# Shaping an antibody against a Bacteroidales helicase-associated domain

The antibody Fv covers a mostly helical surface of a helicase-associated domain-containing protein from Bacteroidales. Glutamates and arginines lie there among small and hydrophobic side chains, and a short loop joins the site. Nothing here is tested at the bench: the structures and all effects on binding are a model's predictions.

Target: MTQDEKWMLKYNEVVVFIETNHRNPSRHRLEEHDMLNWVKANRKVMNAGKMRPERVEAFGRLMALMEEYKRKNQYE

Starting antibody: VH: EVQLVQSGAEVKKPGESLKISCKGSGYTFSHYFIAWVRQMPGKGLEWMGMILPGVGFIRYSPSFQGQVTISADKSITTAYLQWSSLKASDTAMYYCARLRDNGRAALQYWGQGTLVTVSS VL: DIVMTQTPLSSPVTLGQPASISCRSSQSLVSSDGNSYLSWLQQRPGQPPRLLIYKASNRASGVPDRFSGSGAGTDFTLKISRVEAEDVGVYYCMQSYELPWTFGGGTKVEIK

Predicted complex (target, then binder):
């Protein structure tokens, strides 16, 4: 499995989790830490301007999606 | 239909401030990067930077870092390009553009442009 | 920064004849997915740029099939198989492989 395939599988895992559960992964649930750590690592790459071009749009949408659920949960 | 509509032409003097706008419609504004591109009279295109409005994530070209401010207001689906103190060398056409979709990394959708003229 | 060099600067062509525009990057634009992150844009007189080609060879929606892109790595070509009057304008290549994104200097296509 290529690195691009692995990246896309993890990306899809996180997106599906958020859309299915209507929330972001939680720091308080051990089984969800892998998703959070993956997001944190990719955010560092994006912040450094080093994210591969094929990933920039997808990861940007994931960041926006996570921000939306972060704010929604504040008001519920 | 995706549309980017920019604010009208500006005639300014050196030292004045300016904020120009790019209003997006026909898509989820917060989910897509908006880039700003400069075209000086008779010259080519220059990428100035981009913003992801949903997060406020901004990247500037080194040539424009500290020279302009890129921002967005999600509530009115509008991106902005702003100068605190214009110079004659800021005279140019300014375009906003949006990326297409996943993995293409290409500027598919373009605003009509905003002509900024700075003269003493 | 990746430098993009376009040739020729001007390409006068007879209506119905082919045109060929070259773009060279100072480093490879190939990402780990095997694609070259090179776009071609058209700017007709008085109009904003328009995307023609993305990832070196893929035509954007609504672009006539007389436009084709080829090349990989550092050397890229845009071809117009039969130039029409509406093809007059300036053509730019752009790399989106790494920030800052950079453009070629442009090639003016005009009818002669």
């Amino acid at each position: 499995m290529t690195q691009d395939e692995k990246w896309m599988l993890k990306y899809n895992e996180v997106v599906v989790f958020i859309e299915t559960n209507h929330r972001n992964p939680s720091r308080h649930r051990l089984e969800e830490h892998d998703m959070l750590n993956w997001v944190k690592a990719n955010r560092k790459v994006m912040n450094a301007g080093k994210m591969r071009p094929e990933r920039v749009e997808a990861f940007g949408r994931l960041m926006a999606l996570m921000e939306e659920y972060k704010r929604k949960n504040q008001y519920e | 239909e995706v549309q980017l509509v920019q604010s009208g032409a500006e005639v300014k003097k050196p030292g004045e401030s300016l904020k120009i706008s790019c209003k997006g419609s026909g898509y989820t504004f917060s989910h897509y990067f908006i880039a700003w591109v400069r075209q000086m009279p008779g010259k080519g295109l220059e990428w100035m930077g981009m913003i992801l409005p949903g997060v406020g994530f901004i990247r500037y070209s080194p040539s424009f870092q500290g020279q302009v401010t890129i921002s967005a207001d999600k509530s009115i689906t509008t991106a902005y390009l702003q100068w605190s103190s214009l110079k004659a060398s800021d005279t140019a056409m300014y375009y906003c553009a949006r990326l297409r979709d996943n993995g293409r990394a290409a500027l598919q959708y373009w605003g009509q442009g905003t002509l900024v003229t700075v003269s003493s | 920064d990746i430098v993009m060099t376009q040739t020729p600067l001007s390409s006068p062509v007879t209506l119905g004849q082919p045109a060929s525009i070259s773009c060279r990057s100072s480093q490879s634009l190939v990402s780990s997915d095997g694609n070259s992150y090179l776009s071609w844009l058209q700017q007709r007189p008085g109009q904003p740029p328009r995307l023609l080609i993305y990832k070196a060879s893929n035509r954007a929606s609504g672009v006539p099939d007389r436009f084709s892109g080829s090349g990989a790595g550092t050397d890229f070509t845009l071809k117009i198989s039969r130039v029409e009057a509406e093809d007059v304008g300036v053509y730019y290549c752009m790399q989106s492989y790494e920030l800052p994104w950079t453009f070629g200097g442009g090639t003016k296509v005009e009818i002669k």

Residues are numbered sequentially along each chain, not by an antibody convention. VH and VL denote the antibody's heavy and light chains. Each round mutates the baseline, the best design so far, and is compared with it.

## Round 1: VL Y97L

VL Tyr97, in CDR-L3, rests against target Pro53. Does Y97L help, hurt or make no difference?

Result: It is predicted to hurt badly, and the baseline stays. The model finds no reliable binding arrangement. A flat aromatic ring probably suits the proline ring better than branched leucine does.

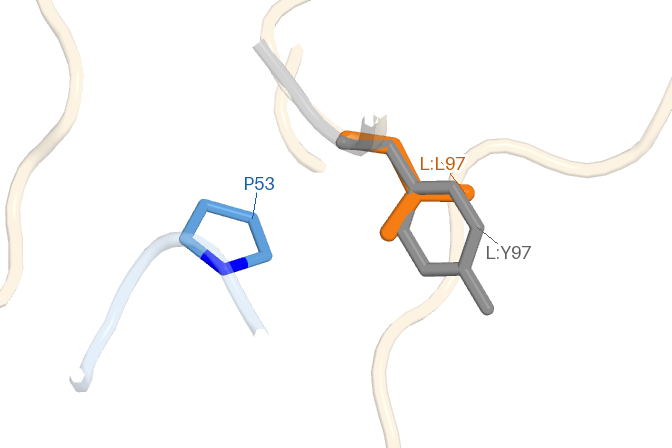
VL Y97L beside target Pro53, with the old side chain gray, the new one orange and the target blue. In every panel, a dashed line is a polar contact in that particular model; the text goes by what most predictions agree on, which may be fewer bonds.

## Round 2: VH F33K

VH Phe33, in CDR-H1, contacts target Val56. Does F33K improve binding?

Result: No, a large regression is predicted, and the mutation is dropped. The antibody cannot be placed with confidence. Lysine likely brings a charge to a hydrophobic spot where nothing compensates for its loss of water.

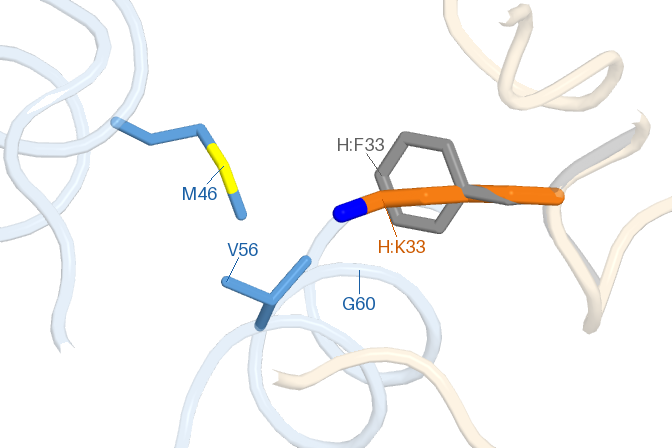
VH F33K overlaid on the baseline pose, with target Met46, Val56 and Gly60.

## Round 3: VH N102P and VL Y97L

VH Asn102, in CDR-H3, makes a backbone hydrogen bond to target Glu57, while VL Tyr97 meets target Pro53. How do these mutations affect complex formation?

Result: It is predicted to be strongly disfavoured, with no dependable pose, so neither is kept. Proline lacks a backbone hydrogen to donate, but Y97L is already damaging alone, so the cost of N102P is unknown.

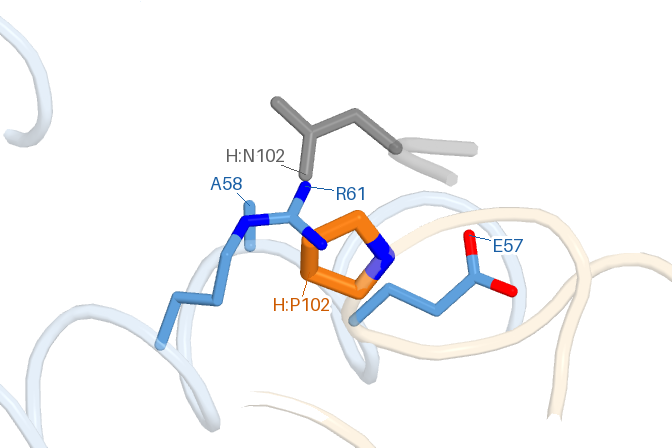
VH N102P overlaid on the baseline pose, with target Glu57, Ala58 and Arg61.

## Round 4: VH T28R and VH R104G

VH Thr28, in CDR-H1, has no consistent target contact. VH Arg104, in CDR-H3, makes a backbone hydrogen bond to target Glu57. Is this pair helpful, harmful or neutral?

Result: Helpful, by prediction, and both enter the baseline. Arg28 forms a salt bridge with target Glu68, and Gly104 keeps the backbone bond. VH His31 gains contact with target Leu65, while VH Asn102 and Gly103 lose their bonds to Glu57 and VH Ala105 leaves target Pro53. The new charge pair may explain the gain, though neither mutation is tried alone.

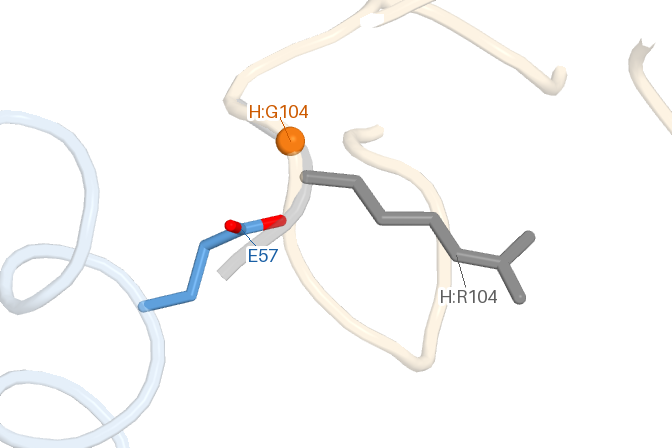
VH R104G beside target Glu57.

## Round 5: VH F33S and VH G104H

VH Phe33 lies against target Val56, and VH Gly104 bonds through its backbone to target Glu57. Is this variant an improvement?

Result: No, modelled binding is far worse, and the baseline holds. No credible complex emerges. Serine may be too small and polar to replace the ring, or histidine may disturb CDR-H3, although that position has accommodated arginine.

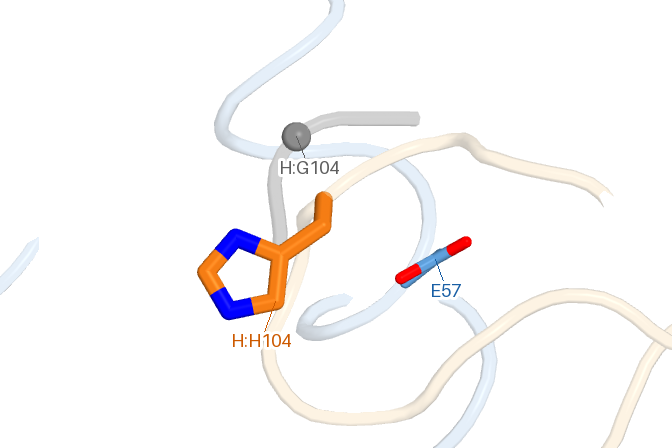
VH G104H beside target Glu57.

## Round 6: VH F33M and VL S31T

VH Phe33 touches target Val56. VL Ser31, in CDR-L1, touches target Pro53 and hydrogen-bonds to target Glu54. What happens to complex formation?

Result: It is predicted to be heavily disfavoured, and both mutations are discarded. The pose is too uncertain to show contacts. Methionine is hydrophobic but lacks the ring's rigid shape, and threonine's extra methyl could crowd Pro53. Either might be responsible.

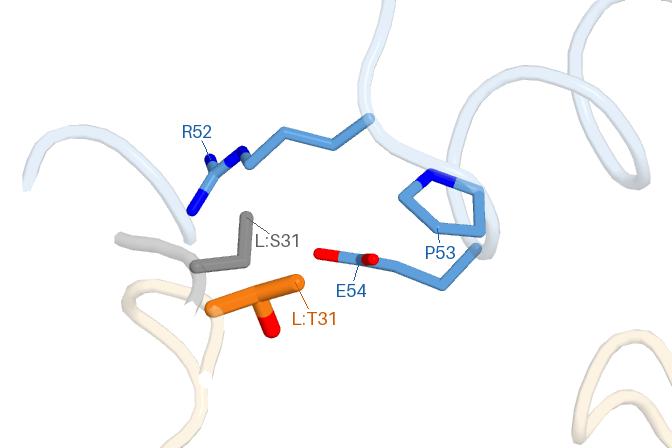
VL S31T with target Arg52, Pro53 and Glu54.

## Round 7: VH L52F and VH F57M

In CDR-H2, VH Leu52 sits over target Gly60, and VH Phe57 covers target Met46 and Asn47. Do these mutations help, hurt or change nothing?

Result: They hurt predicted binding severely and are not retained. The model settles on no trustworthy pose. Phenylalanine may be too bulky for the close approach at Gly60, and methionine may replace the flat ring at 57 poorly.

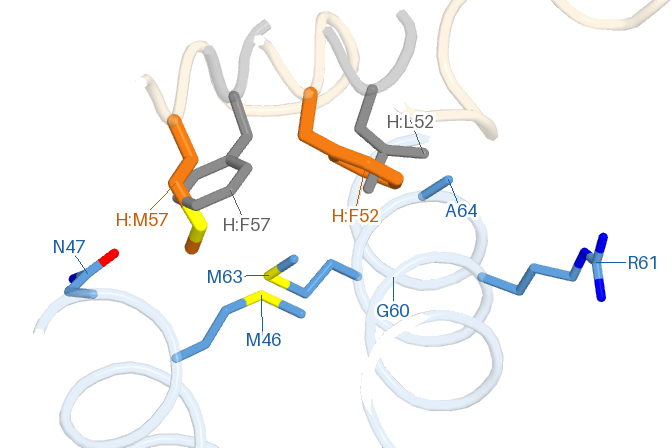
VH L52F and F57M with target Met46, Asn47, Gly60 and Met63.

## Round 8: VH R28Y and VL S32D

VH Arg28 forms a salt bridge with target Glu68. VL Ser32, in CDR-L1, touches and hydrogen-bonds to target Arg52. Does this variant bind better?

Result: No, predicted binding is about the same, so the baseline stays. Tyr28 lies against Glu68 and hydrogen-bonds to it. Asp32 still touches Arg52 and makes a backbone bond to target Glu54, but sits near that residue's negative charge. VH Ser30 loses a bond to Glu68, and VH His31 loses packing against target Leu65 and Glu68. Gains and losses may cancel.

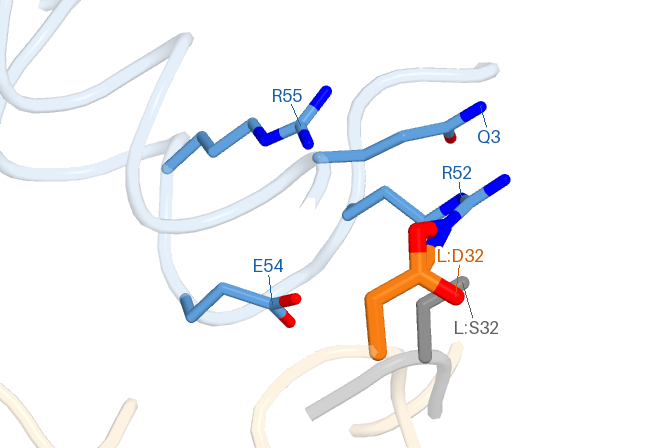
VL S32D with target Gln3, Arg52, Glu54 and Arg55.

## Round 9: VH R100N

VH Arg100, in CDR-H3, only grazes target Glu57. What does R100N do to complex formation?

Result: Complex formation is predicted to be favoured, and R100N joins the baseline. Asn100 also makes little contact, but VH Gly103 regains its backbone bond to Glu57. The benefit is probably indirect: a smaller, uncharged side chain may let the loop settle around the glutamate.

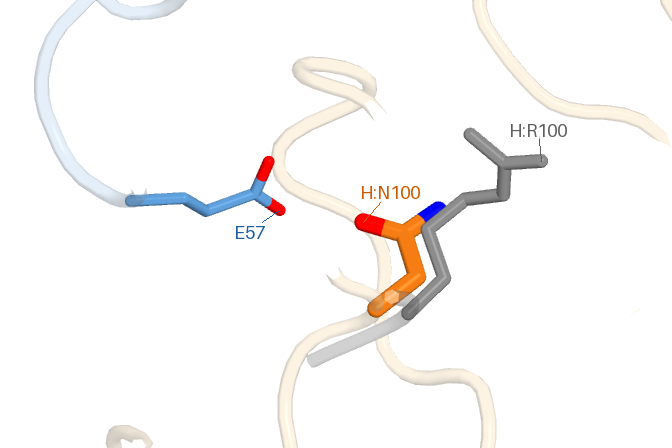
VH R100N beside target Glu57.

## Round 10: VH S30N and VL S32T

VH Ser30, in CDR-H1, brushes target Ala64 and Glu68. VL Ser32 now hydrogen-bonds to target Asp4, Arg52 and Glu54 and rests against Arg52. Is the pair helpful, harmful or neutral?

Result: Neutral in the model, leaving the baseline unchanged. Asn30 remains peripheral. Thr32 loses the hydrogen bond to Arg52 but keeps the other contacts, plausibly because it retains a hydroxyl.

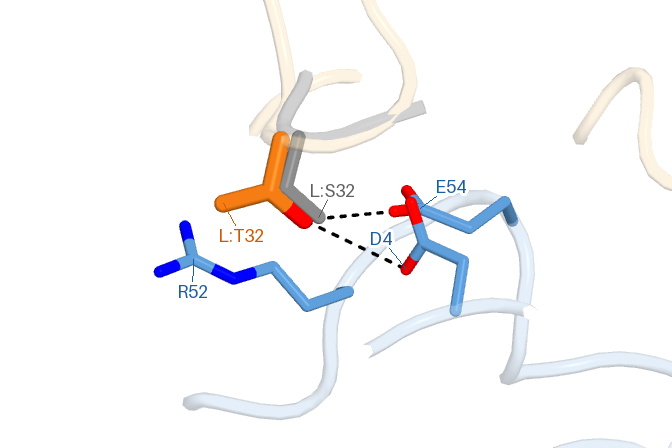
VL S32T with target Asp4, Arg52 and Glu54.

## Round 11: VH L99N and VL Y37M

VH Leu99, in CDR-H3, flanks target Glu57. VL Tyr37, in CDR-L1, lies across target Pro53 and Glu54. Do these mutations improve binding?

Result: No, the prediction is a steep regression without a reliable pose, and neither is kept. Asparagine may give up useful nonpolar packing, and methionine removes a ring from beside the proline. Their effects cannot be separated.

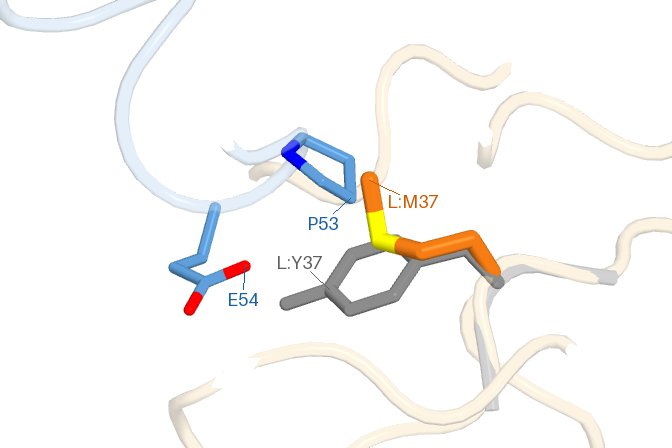
VL Y37M overlaid on the baseline pose, with target Pro53 and Glu54.

## Round 12: VL D33N and VL Y97L

VL Asp33, in CDR-L1, makes a backbone bond to target Asp4 and touches the similarly charged target Glu54. VL Tyr97 now only skims target Pro53. How does complex formation respond?

Result: It is predicted to be strongly disfavoured, and the baseline stands. Asn33 keeps the bond and contacts both Asp4 and Glu54, while Leu97 meets Pro53. Elsewhere, VH Val55 leaves target Ala64, VH Gly104 loses its bond to target Glu57, and VL Ser31 leaves Pro53. The local contacts do not explain the drop, but round 1 points to Y97L.

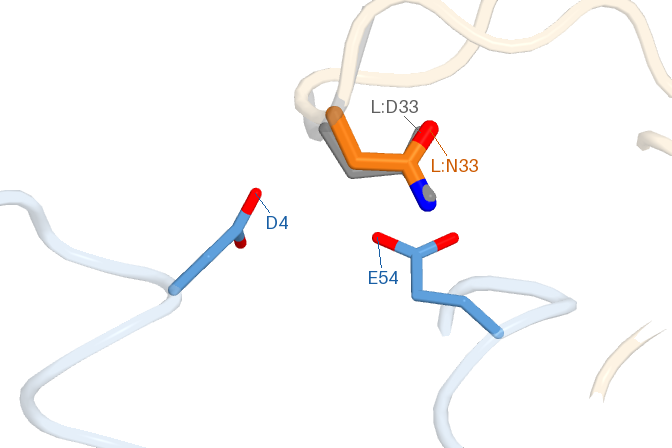
VL D33N with target Asp4 and Glu54.

## Round 13: VH F57M and VH L99Y

VH Phe57 covers target Met46 and Asn47, and VH Leu99 adjoins target Glu57. Does this pair help, hurt or have no effect?

Result: It is predicted to hurt and is set aside. Met57 keeps Met46 but trades Asn47 for target Met63, and VH Phe33 gains contact with Met46. Tyr99 still touches Glu57, yet VH Gly104 and Ala105 lose their backbone bonds to it, and VH Val55 leaves target Ala64. The larger tyrosine may displace CDR-H3, though F57M could also contribute.

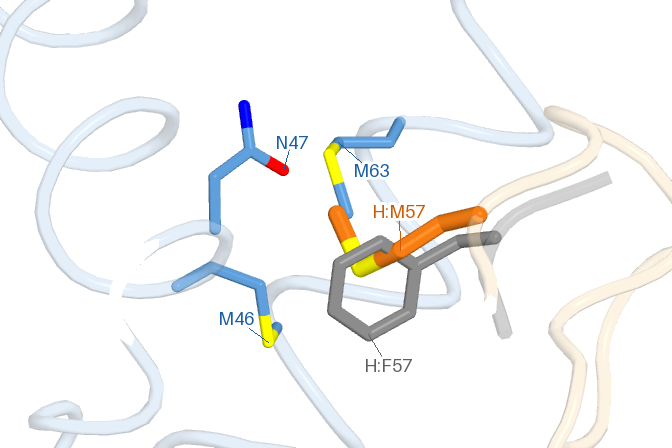
VH F57M with target Met46, Asn47 and Met63.

## Round 14: VH H31W and VH G103L

VH His31, in CDR-H1, contacts target Ala64, Leu65 and Glu68, hydrogen-bonding to the last. VH Gly103 makes a backbone bond to target Glu57. Is this an improvement?

Result: No, computed binding falls sharply, and the baseline remains. No convincing pose is found. Both mutations add bulk, which may crowd the helix at position 31 or distort the loop at 103.

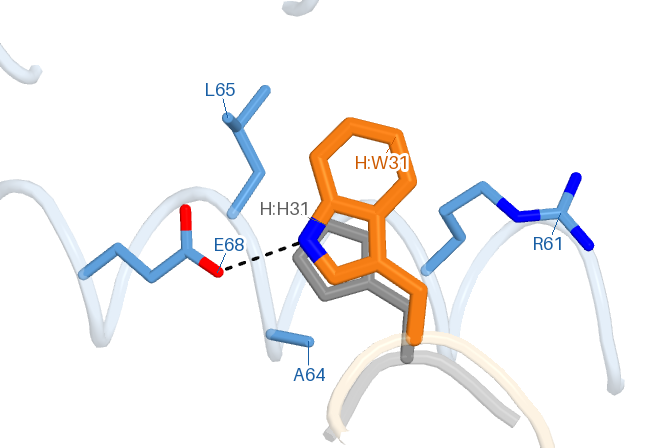
VH H31W with target Arg61, Ala64, Leu65 and Glu68.

## Round 15: VH R28Y and VH N100G

VH Arg28 pairs with the charge of target Glu68, and VH Asn100 scarcely reaches target Glu57. What is the effect on complex formation?

Result: It is predicted to be favoured, and both mutations enter the baseline. Tyr28 rests against Glu68 and hydrogen-bonds to it. Gly100 stays marginal, but VH Asn102 recovers its backbone bond to Glu57. VH His31 and Tyr32 lose contact with target Leu65 and Arg61, respectively. Glycine may free the loop to fit better, but neither mutation is isolated here or in round 8.

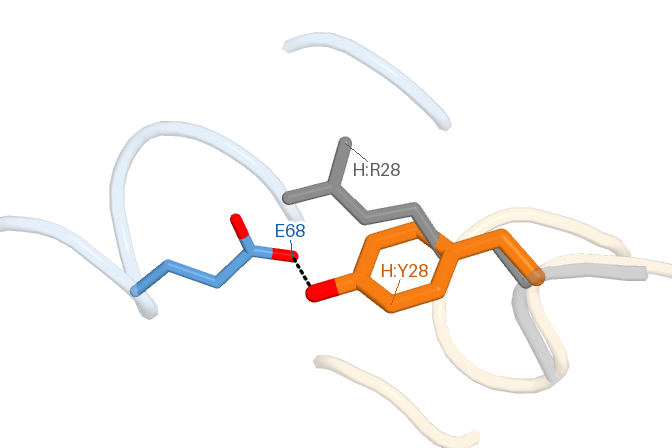
VH R28Y beside target Glu68.

## Round 16: VH G100D and VL S31L

VH Gly100 hardly contacts target Glu57. VL Ser31 touches target Pro53 and hydrogen-bonds to target Glu54. Are these mutations helpful, harmful or neutral?

Result: Very harmful, by prediction, with no dependable pose, so neither is adopted. Aspartate may repel Glu57, while leucine adds bulk and removes a hydroxyl beside Glu54. Either could account for the loss.

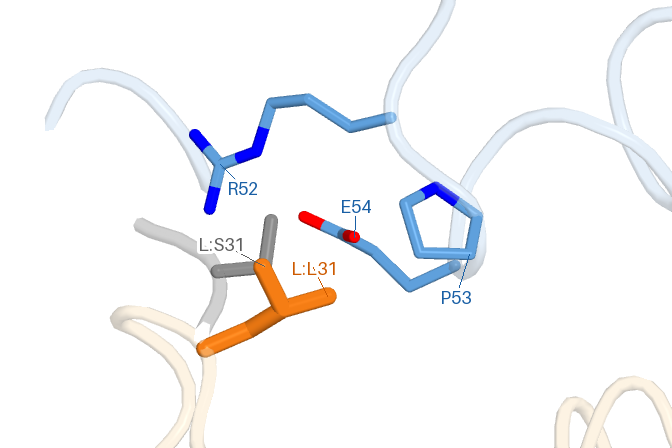
VL S31L with target Arg52, Pro53 and Glu54.

## Which design ranks highest?

The round 15 design does, with far better predicted binding than the start. Its net mutations are VH T28Y, R100G and R104G.

Final antibody: VH: EVQLVQSGAEVKKPGESLKISCKGSGYYFSHYFIAWVRQMPGKGLEWMGMILPGVGFIRYSPSFQGQVTISADKSITTAYLQWSSLKASDTAMYYCARLGDNGGAALQYWGQGTLVTVSS VL: DIVMTQTPLSSPVTLGQPASISCRSSQSLVSSDGNSYLSWLQQRPGQPPRLLIYKASNRASGVPDRFSGSGAGTDFTLKISRVEAEDVGVYYCMQSYELPWTFGGGTKVEIK

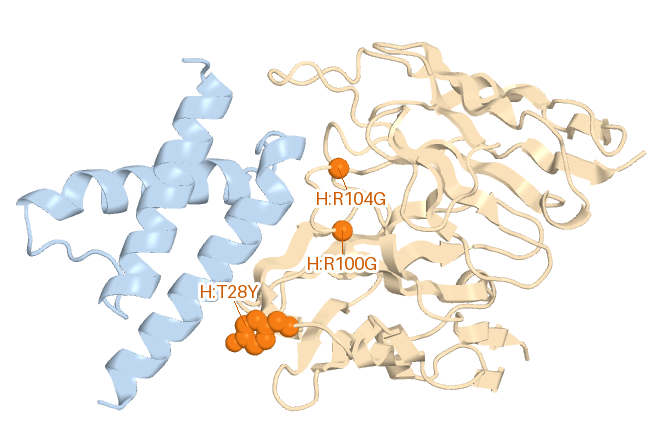
The final complex, with the target pale blue, the antibody pale orange and side chains that differ from the start as orange spheres.

## What does this target want from a binder?

The predictions favour a CDR-H3 that holds target Glu57 with backbone hydrogen bonds from VH residues 102 to 105, flanked by VH Leu99. Small, uncharged residues appear to suit VH 100, and glycine suffices at VH 104. Target Glu68 is met by VH His31 and by a long hydrogen-bonding side chain, tyrosine or arginine, at VH 28.

They also favour aromatic rings on the nonpolar patches. The clearest cases are VH Phe33 against target Met46 and Val56, and VL Tyr97 against target Pro53. Paired mutations give less direct support for keeping VH Phe57 and VL Tyr37, along with VH Leu52 over target Gly60 and the small hydroxyl of VL Ser31 beside target Glu54. VH 30 and VL 32 seem to tolerate the polar replacements tried.

The predictions argue against lysine at VH 33 and leucine at VL 97. More tentatively, they disfavour any loss of the VH 33 ring, an acid at VH 100, and extra bulk at VH 31, 52, 99 and 103 or VL 31.